# Design review: an antibody Fv against Os02g0631100

The starting design was an antibody Fv that sat against a helical face of the Os02g0631100 protein, mainly through its VH loops and CDR-L3.

Target: MDRGVELMGCVCRIKNCAVELLEMEEDLVIGMDDDDRDLFWSELQLKTTFLYIDLSRVISSSESDERREALTLLTNKLFYFLEELTDAVTSGSVSFTKLCYGDAAQALREVVAFLAPPQ

Starting design: VH: QVQLQQSGPRLVRPSQTLSLTCAISGDSITKRNVFWSWIRQSPSRGLEWLGRTYVGDYSFNDYAVSVKSRITVNPDTSRNQFTLQLNSVTPEDTALYYCARELFLILSPRNAILDYWGQGTLVTVSS VL: QSALTQPASVSGSPGQSITISCTGTSSDIGGFRAVNWYQQHPDKAPKVLLYEVSKRASGVSSRFSGSKSGNTASLTISGLQAEDQADYHCSSLASDARVVFGGGTKLTVL

This is the structural model for those sequences.
């Protein structure tokens, strides 16, 4: 009972966070100053932290070893690309950041698709 | 410097609610990428992380499984403090309670570091 | 009861080296997961000593070092001094994003 409600809460937050992360690509514009870049970096860090916590909860709550292993692999892939994206933001290159964003966004969509209910 | 000052009653009767407050100075409760946590310590269990709260653009709470049905952490941004409420206490909840700042590092390796601690409050649950 | 296993006590004489172990599982210590160490003197709150296995917090002597192999982390104190007498706690961020601690180790300096 507690497990089901907690898990649905985690999944809902992951999906909402994913929408927000995917929308952040529009903030990557040529000519961003240091303040805009710092804000983008801070927002990326925060959303990545919440994704980590909620995905870790979902993985730990999986009833199936196969499903837990599959989500673990997808989550590791996602976080690899989010780390690359974070590094790209600090480099100051908008074009490199957009490239890294593409990889992270793809991995993020794969995670969200995996969490979609089979209904 | 960051300092965490705790306050609250030291004696609580079984079935009542344990309530503690942690006041923050030298930092803001809304600091980005920082969580605010409660930990307790007893001879039989050692240090036990109870939960965390985040306050800022988003609000987020996360609690240890062992207490999640009974715990609430409430931030108060106007007073720059946060409280622990633990309902329906038993003698097993007798412990030294600490608040702490939790620094979350998202780069590899991922980590949660408790870098500033309150002074501790010994709470006894007894008839 | 503790997620991480530490010896309950260790002792050494001034000038010696001692090692405190912290053993867990692949879900909390193993692989690329970080381990933190906290030092707690009597009647004081813990304070961070080492983080990310081997990194020293600000002001921490180089006599304190850390390592990890498999599911076991180690804290080594060289050149043992009387002020090192304290309780030592390991911790990690477990796979479910919860913070877990070892049972703690009391170090006695003879």
């Amino acid at each position: 009972m507690d497990r089901g409600v907690e898990l649905m809460g985690c999944v809902c937050r992951i999906k909402n966070c994913a929408v927000e992360l995917l929308e952040m690509e529009e903030d990557l514009v040529i000519g961003m100053d240091d303040d805009d870049r710092d804000l983008f970096w801070s927002e990326l860090q925060l959303k990545t932290t919440f994704l980590y916590i909620d995905l870790s909860r979902v993985i730990s709550s999986s009833e199936s070893d196969e499903r837990r292993e599959a989500l673990t692999l997808l989550t590791n892939k996602l976080f690899y690309f989010l780390e690359e994206l974070t590094d790209a933001v600090t480099s100051g290159s908008v074009s490199f950041t957009k490239l890294c964003y593409g990889d992270a966004a793809q991995a993020l969509r794969e995670v969200v698709a995996f969490l979609a209910p089979p209904q | 410097q960051v300092q965490l000052q705790q306050s609250g009653p030291r004696l609580v009767r079984p079935s009542q609610t344990l309530s503690l407050t942690c006041a923050i100075s030298g930092d803001s409760i809304t600091k980005r990428n920082v969580f605010w946590s409660w930990i307790r310590q007893s001879p039989s269990r050692g240090l036990e992380w109870l939960g965390r709260t985040y306050v800022g653009d988003y609000s987020f709470n996360d609690y240890a499984v062992s207490v999640k049905s009974r715990i609430t952490v409430n931030p108060d941004t106007s007073r720059n403090q946060f409280t622990l409420q633990l309902n329906s206490v038993t003698p097993e909840d007798t412990a030294l309670y600490y608040c702490a700042r939790e620094l979350f590092l998202i780069l590899s390796p991922r980590n949660a570091i408790l870098d500033y601690w309150g002074q501790g409050t010994l709470v006894t649950v007894s008839s | 009861q503790s997620a991480l296993t530490q010896p309950a006590s260790v002792s050494g004489s001034p000038g010696q080296s001692i090692t405190i172990s912290c053993t867990g599982t692949s879900s909390d210590i193993g692989g690329f997961r970080a381990v933190n160490w906290y030092q707690q003197h009597p009647d004081k709150a813990p304070k961070v000593l080492l983080y990310e296995v081997s990194k020293r917090a600000s002001g921490v002597s180089s006599r304190f070092s850390g390592s990890k192999s498999g599911n076991t982390a180690s804290l080594t104190i060289s050149g043992l001094q009387a002020e090192d007498q304290a309780d030592y706690h390991c911790s990690s961020l477990a796979s479910d994003a919860r913070v877990v601690f070892g049972g703690g180790t009391k170090l006695t300096v003879l």

Numbering runs sequentially along each chain, and binder residues carry a VH or VL prefix. VH Phe35, VH Tyr54, VH Tyr58, VH Phe60 and VH Phe104 covered a largely nonpolar patch formed by target Leu46, Thr49, Phe50, Tyr52 and Ile53. Around it, salt bridges reached target Glu6, Glu43, Arg57 and Glu83. All structures and outcomes here came from computation, with no laboratory measurement behind them.

## 1. VH R32D

VH Arg32 in CDR-H1 formed a salt bridge with target Glu43. Introducing aspartate lowered predicted affinity sharply, and the starting design remained the incumbent. The variant could not be placed reliably, but the charge reversal probably turned attraction into repulsion.

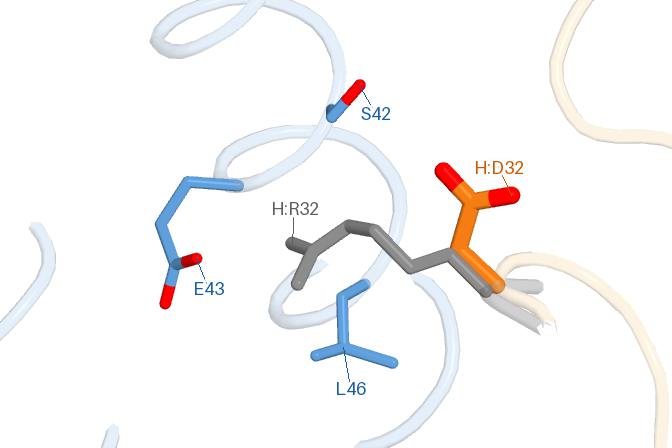
VH R32D laid onto the earlier pose near target Ser42, Glu43 and Leu46, with the old side chain gray, the new one orange and target residues blue. The close-ups each come from a single predicted structure, whose polar contacts are dashed; the description keeps to bonds found in a majority of the models.

## 2. VH R110Y/VL R98Q

VH Arg110 lay against target Tyr52 and paired with Glu83, while VL Arg98 paired with target Glu6 and rested on the like-charged Arg57. The variant was classed as reducing predicted affinity and was dropped. Its pose was uncertain; removing both positive charges plausibly cost the salt bridges, though neither substitution was isolated.

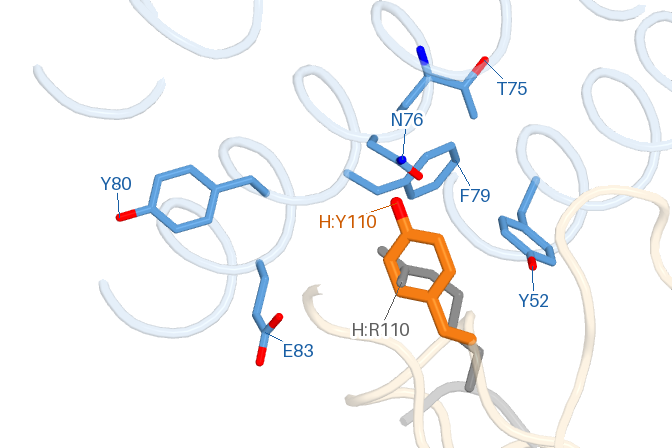
VH R110Y with target Tyr52, Phe79 and Glu83.

## 3. VH F60Y

VH Phe60 in CDR-H2 contacted target Arg13, Phe50 and Ile53. With tyrosine there, predicted engagement intensified greatly, and the variant became the incumbent. The ring kept the same partners, while hydrogen bonds appeared from VH Arg32 to target Ser42 and from VL Arg33 to target Tyr52. A hydroxyl may suit this partly polar edge, but the local contacts did not explain so large a gain.

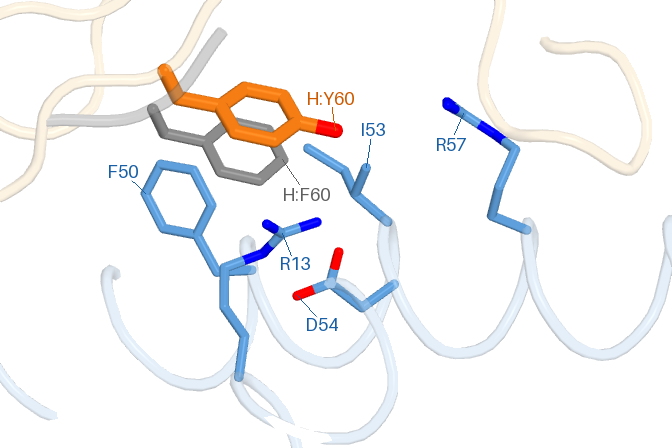
VH F60Y with target Arg13, Phe50, Ile53 and Asp54.

## 4. VH Y58G/VL R98L

VH Tyr58 hydrogen-bonded to target Glu20 and leaned on Phe50; VL Arg98 lay against target Arg57. Given these substitutions, the binder was expected to bind far worse, and the incumbent stood. No dependable pose emerged. Glycine offers neither ring nor hydroxyl and may have loosened CDR-H2, although the leucine could also have contributed.

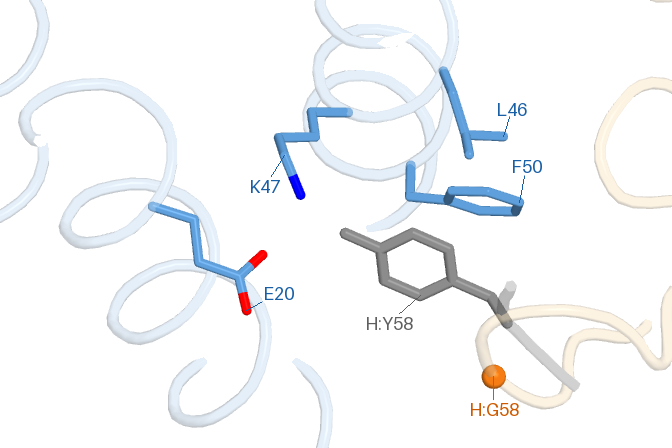
VH Y58G with target Glu20, Leu46, Lys47 and Phe50.

## 5. VH R32D/N33F

VH Arg32 bonded to target Ser42 and Glu43, and VH Asn33 to the backbone of target Leu46. With both replaced, the modelled hold loosened greatly, and neither change was kept. VH Asp32 found no stable partner, while VH Phe33 settled against target Gln45 and Leu46. The charge reversal, damaging alone in trial 1, probably sufficed to explain the loss.

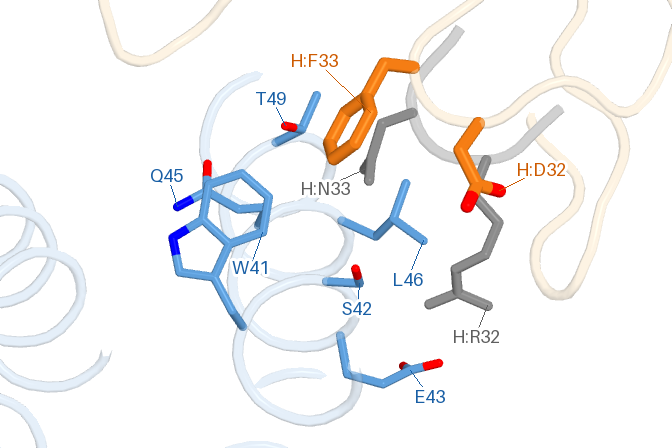
VH R32D/N33F with target Ser42, Glu43, Gln45 and Leu46.

## 6. VH I106V/N111Y

In CDR-H3, VH Ile106 touched target Thr48, Thr49 and Tyr52, while VH Asn111 had no consistent contact. Predicted binding went up, and the pair joined VH F60Y in the incumbent. VH Tyr111 met target Tyr52, and the backbones of VH Val106 and VH Phe104 hydrogen-bonded to target Thr49. The smaller valine and added ring may together have seated the loop more closely.

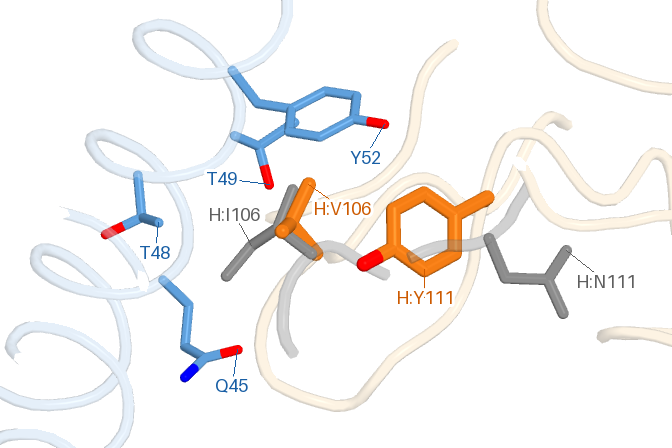
VH I106V/N111Y with target Gln45, Thr48, Thr49 and Tyr52.

## 7. VH F104E/Y111S

VH Phe104 covered target Thr49, Tyr52 and Ile53, and VH Tyr111 also met target Tyr52. Introducing glutamate and serine cut predicted affinity severely, so the incumbent stayed. VH Glu104 only grazed target Thr49 and Ile53, and VH Ser111 lost contact. Stripping aromatic cover from a nonpolar patch while placing a charge there was the likely cost.

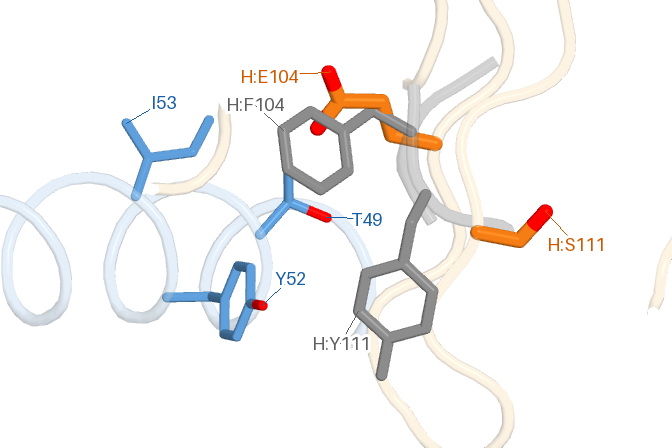
VH F104E/Y111S with target Thr49, Tyr52 and Ile53.

## 8. VH L105G/VL R98Y

VH Leu105 rested on target Gln45; VL Arg98 paired with target Glu6 beside Arg57. The prediction classed this variant as strongly affinity-reducing, and it was discarded. The glycine made no lasting contact, and the tyrosine kept target Arg57 but lost Glu6. The CDR-H3 backbone bonds to target Thr49 also disappeared, perhaps because glycine made the loop more flexible, though the two effects were not separated.

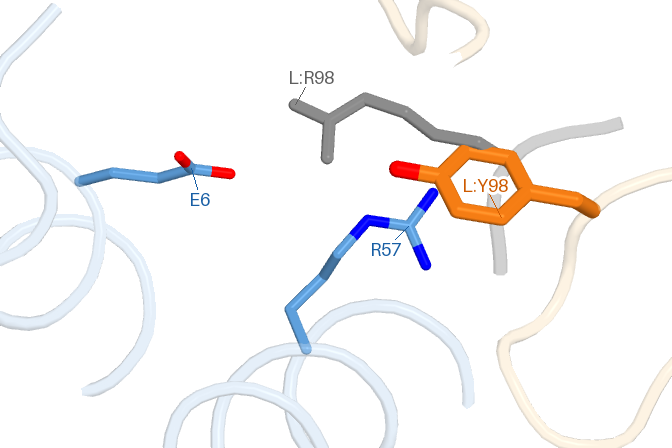
VL R98Y with target Glu6 and Arg57.

## 9. VH N33F/VL R98Y

VH Asn33 now only brushed target Ser42 and Leu46, while VL Arg98 bridged to target Glu6. Engagement waned steeply in the prediction, leaving the incumbent in place. VH Phe33 reached target Trp41, Ser42, Gln45 and Leu46, but the salt bridge went, as did the backbone bonds to target Thr49 and the contact of VH Phe104 with target Tyr52. The two rings together may have shifted the central packing.

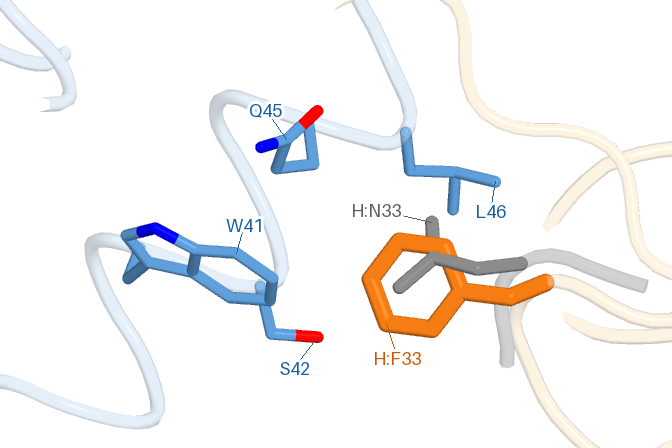
VH N33F with target Trp41, Ser42, Gln45 and Leu46.

## 10. VH Y111L/VL R98Y

VH Tyr111 lay on target Tyr52, and VL Arg98 paired with target Glu6. With leucine and tyrosine present, the computed hold was about the same, and the incumbent was retained. VH Leu111 scarcely reached target Tyr52 and VL Tyr98 kept only target Arg57, but a new backbone bond from VL Ser95 to target Ser60 may have compensated. VL R98Y was thus tolerable here, suggesting that it did not alone cause the losses in trials 8 and 9.

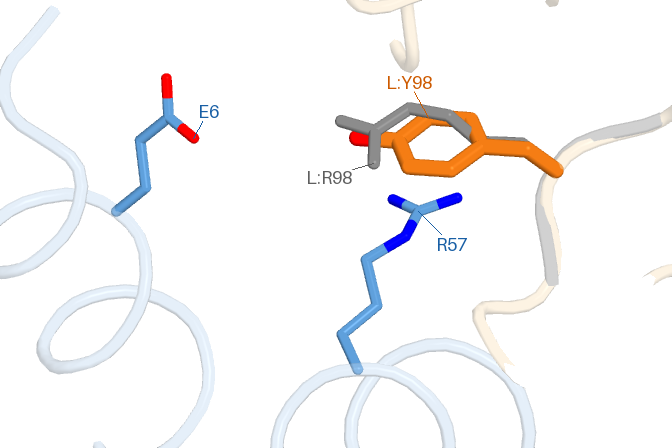
VL R98Y beside target Glu6 and Arg57.

## 11. VL R33N

VL Arg33 in CDR-L1 hydrogen-bonded to target Tyr52. With asparagine, predicted binding stayed roughly level, and the substitution was not adopted. The shorter side chain had no regular partner, so that bond probably contributed little.

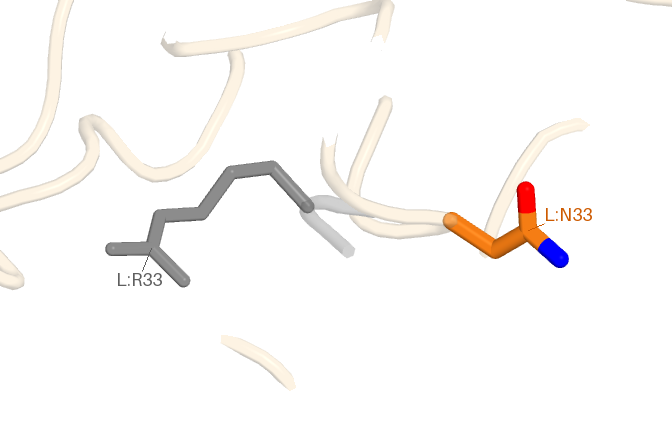
VL R33N, with the old binder laid onto the new pose and no target residue near enough to draw.

## 12. VH L107Q

VH Leu107 contacted target Thr48, Leu82 and Glu83. Introducing glutamine left predicted affinity about unchanged, and leucine stayed. VH Gln107 hydrogen-bonded to target Gln45 and lay against Glu83 and Thr86. New polar contacts may have offset the loss of the loop's backbone bonds to target Thr49.

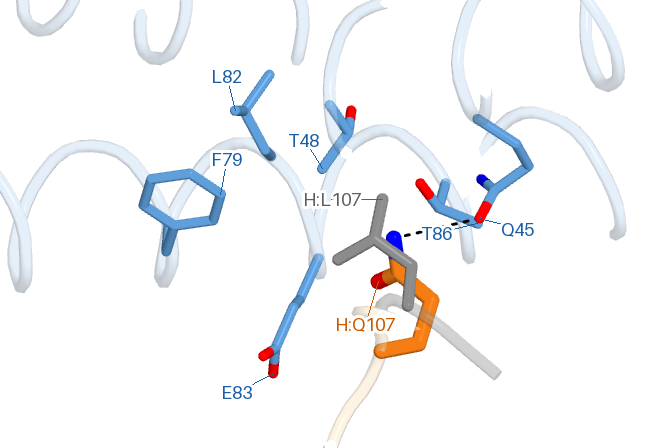
VH L107Q with target Gln45, Thr48, Leu82, Glu83 and Thr86.

## 13. VH F35I

VH Phe35 in CDR-H1 pressed against target Thr49 and Phe50. Isoleucine was classed as greatly reducing predicted affinity and was rejected. It made no persistent target contact, and several CDR-H3 contacts with target Gln45 and Thr49 vanished. The shorter, branched side chain probably could not fill the ring's space.

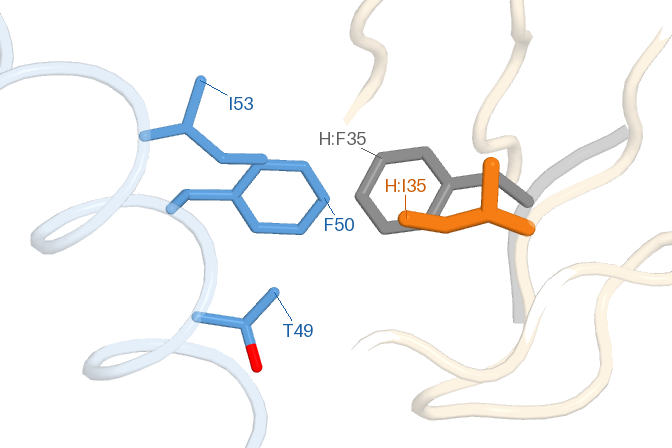
VH F35I with target Thr49, Phe50 and Ile53.

## 14. VH V106Y/S108K

VH Val106 sat on target Thr49 and Tyr52, and VH Ser108 hydrogen-bonded to target Gln45. Modelled engagement fell sharply, and the incumbent stood. VH Tyr106 additionally reached target Thr48 and Phe79, while VH Lys108 merely skimmed target Gln45 and Asp87. VH Phe104 lost its backbone bond to target Thr49. One or both larger side chains may have crowded the loop despite the added contacts.

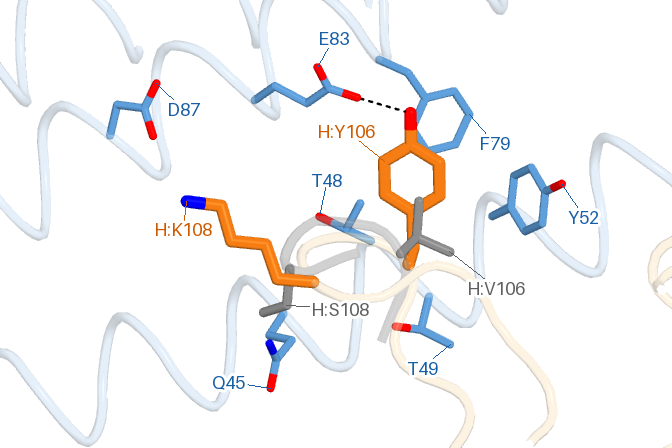
VH V106Y/S108K with target Gln45, Thr49, Tyr52, Phe79 and Asp87.

## 15. VH P109G/VL D28S

Neither VH Pro109 nor VL Asp28 touched the target consistently. Given glycine and serine, the binder was expected to bind better and became the incumbent. VH Gly109 still lacked a steady partner, but VL Ser28 met target Ile59 and made a backbone hydrogen bond to target Asn76, while VL Ile29 engaged target Tyr52. Removing the charge may have let CDR-L1 approach, and glycine may have relaxed CDR-H3; neither was tested alone.

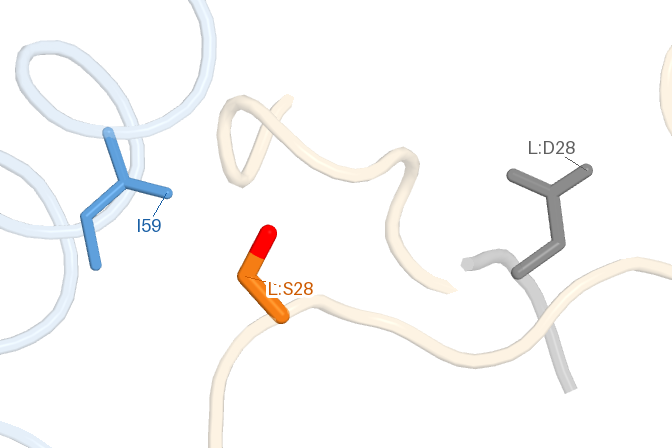
VL D28S near target Ile59, with the old binder laid onto the new pose.

## 16. VH N33Y

VH Asn33 lightly touched target Ser42, Gln45 and Leu46. With tyrosine present, the predicted hold was essentially unchanged, and asparagine stayed. The ring packed against those residues and hydrogen-bonded to target Ser42, but VH Phe35 lost contact with target Thr49, possibly cancelling the gain.

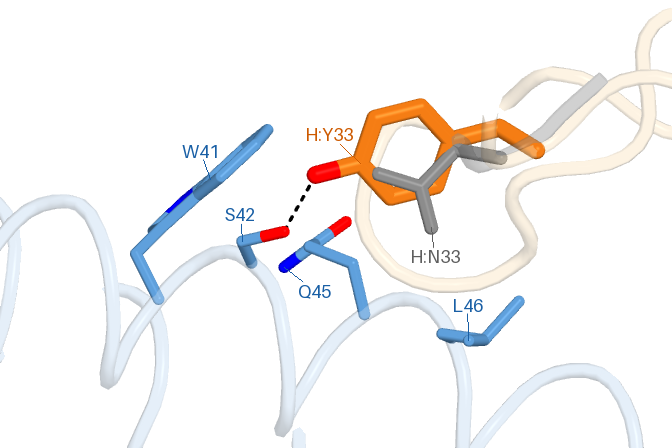
VH N33Y with target Trp41, Ser42, Gln45 and Leu46.

## The resulting design

The best design came from trial 15. It carried VH F60Y/I106V/P109G/N111Y and VL D28S, and was predicted to bind far better than the start, with a confidently modelled interface.

Final design: VH: QVQLQQSGPRLVRPSQTLSLTCAISGDSITKRNVFWSWIRQSPSRGLEWLGRTYVGDYSYNDYAVSVKSRITVNPDTSRNQFTLQLNSVTPEDTALYYCARELFLVLSGRYAILDYWGQGTLVTVSS VL: QSALTQPASVSGSPGQSITISCTGTSSSIGGFRAVNWYQQHPDKAPKVLLYEVSKRASGVSSRFSGSKSGNTASLTISGLQAEDQADYHCSSLASDARVVFGGGTKLTVL

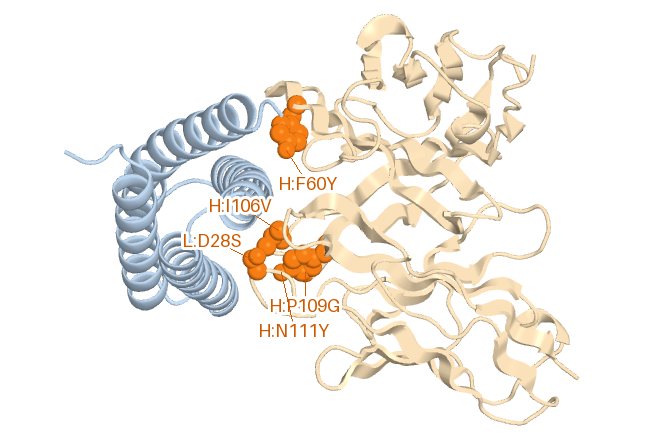
The final complex, with the target pale blue, the binder pale orange and side chains differing from the start as orange spheres.

## What this target wants from a binder

The predictions favored aromatic cover over the target patch from Leu46 to Ile53. Single substitutions supported VH Phe35 and VH Tyr60, while support for VH Tyr58 and VH Phe104 came only from pairs. At the rim, they favored VH Arg32 opposite target Glu43.

In CDR-H3, the favored combination was a compact VH Val106 with VH Tyr111 against target Tyr52, keeping VH Leu105 and a small VH Ser108. VH Gly109 together with an uncharged VL Ser28 brought a further predicted gain, with CDR-L1 reaching target Ile59 and Asn76. VH Tyr33, VH Gln107 and VL Asn33 were tolerated without benefit, whereas replacing VL Arg98 was tolerated in only one pairing.

The predictions argued against an acid facing target Glu43, against removing the central rings, and against enlarging VH positions 106 and 108 together. Extra contacts at the edge were no guarantee of better predicted binding, especially when the central packing shifted.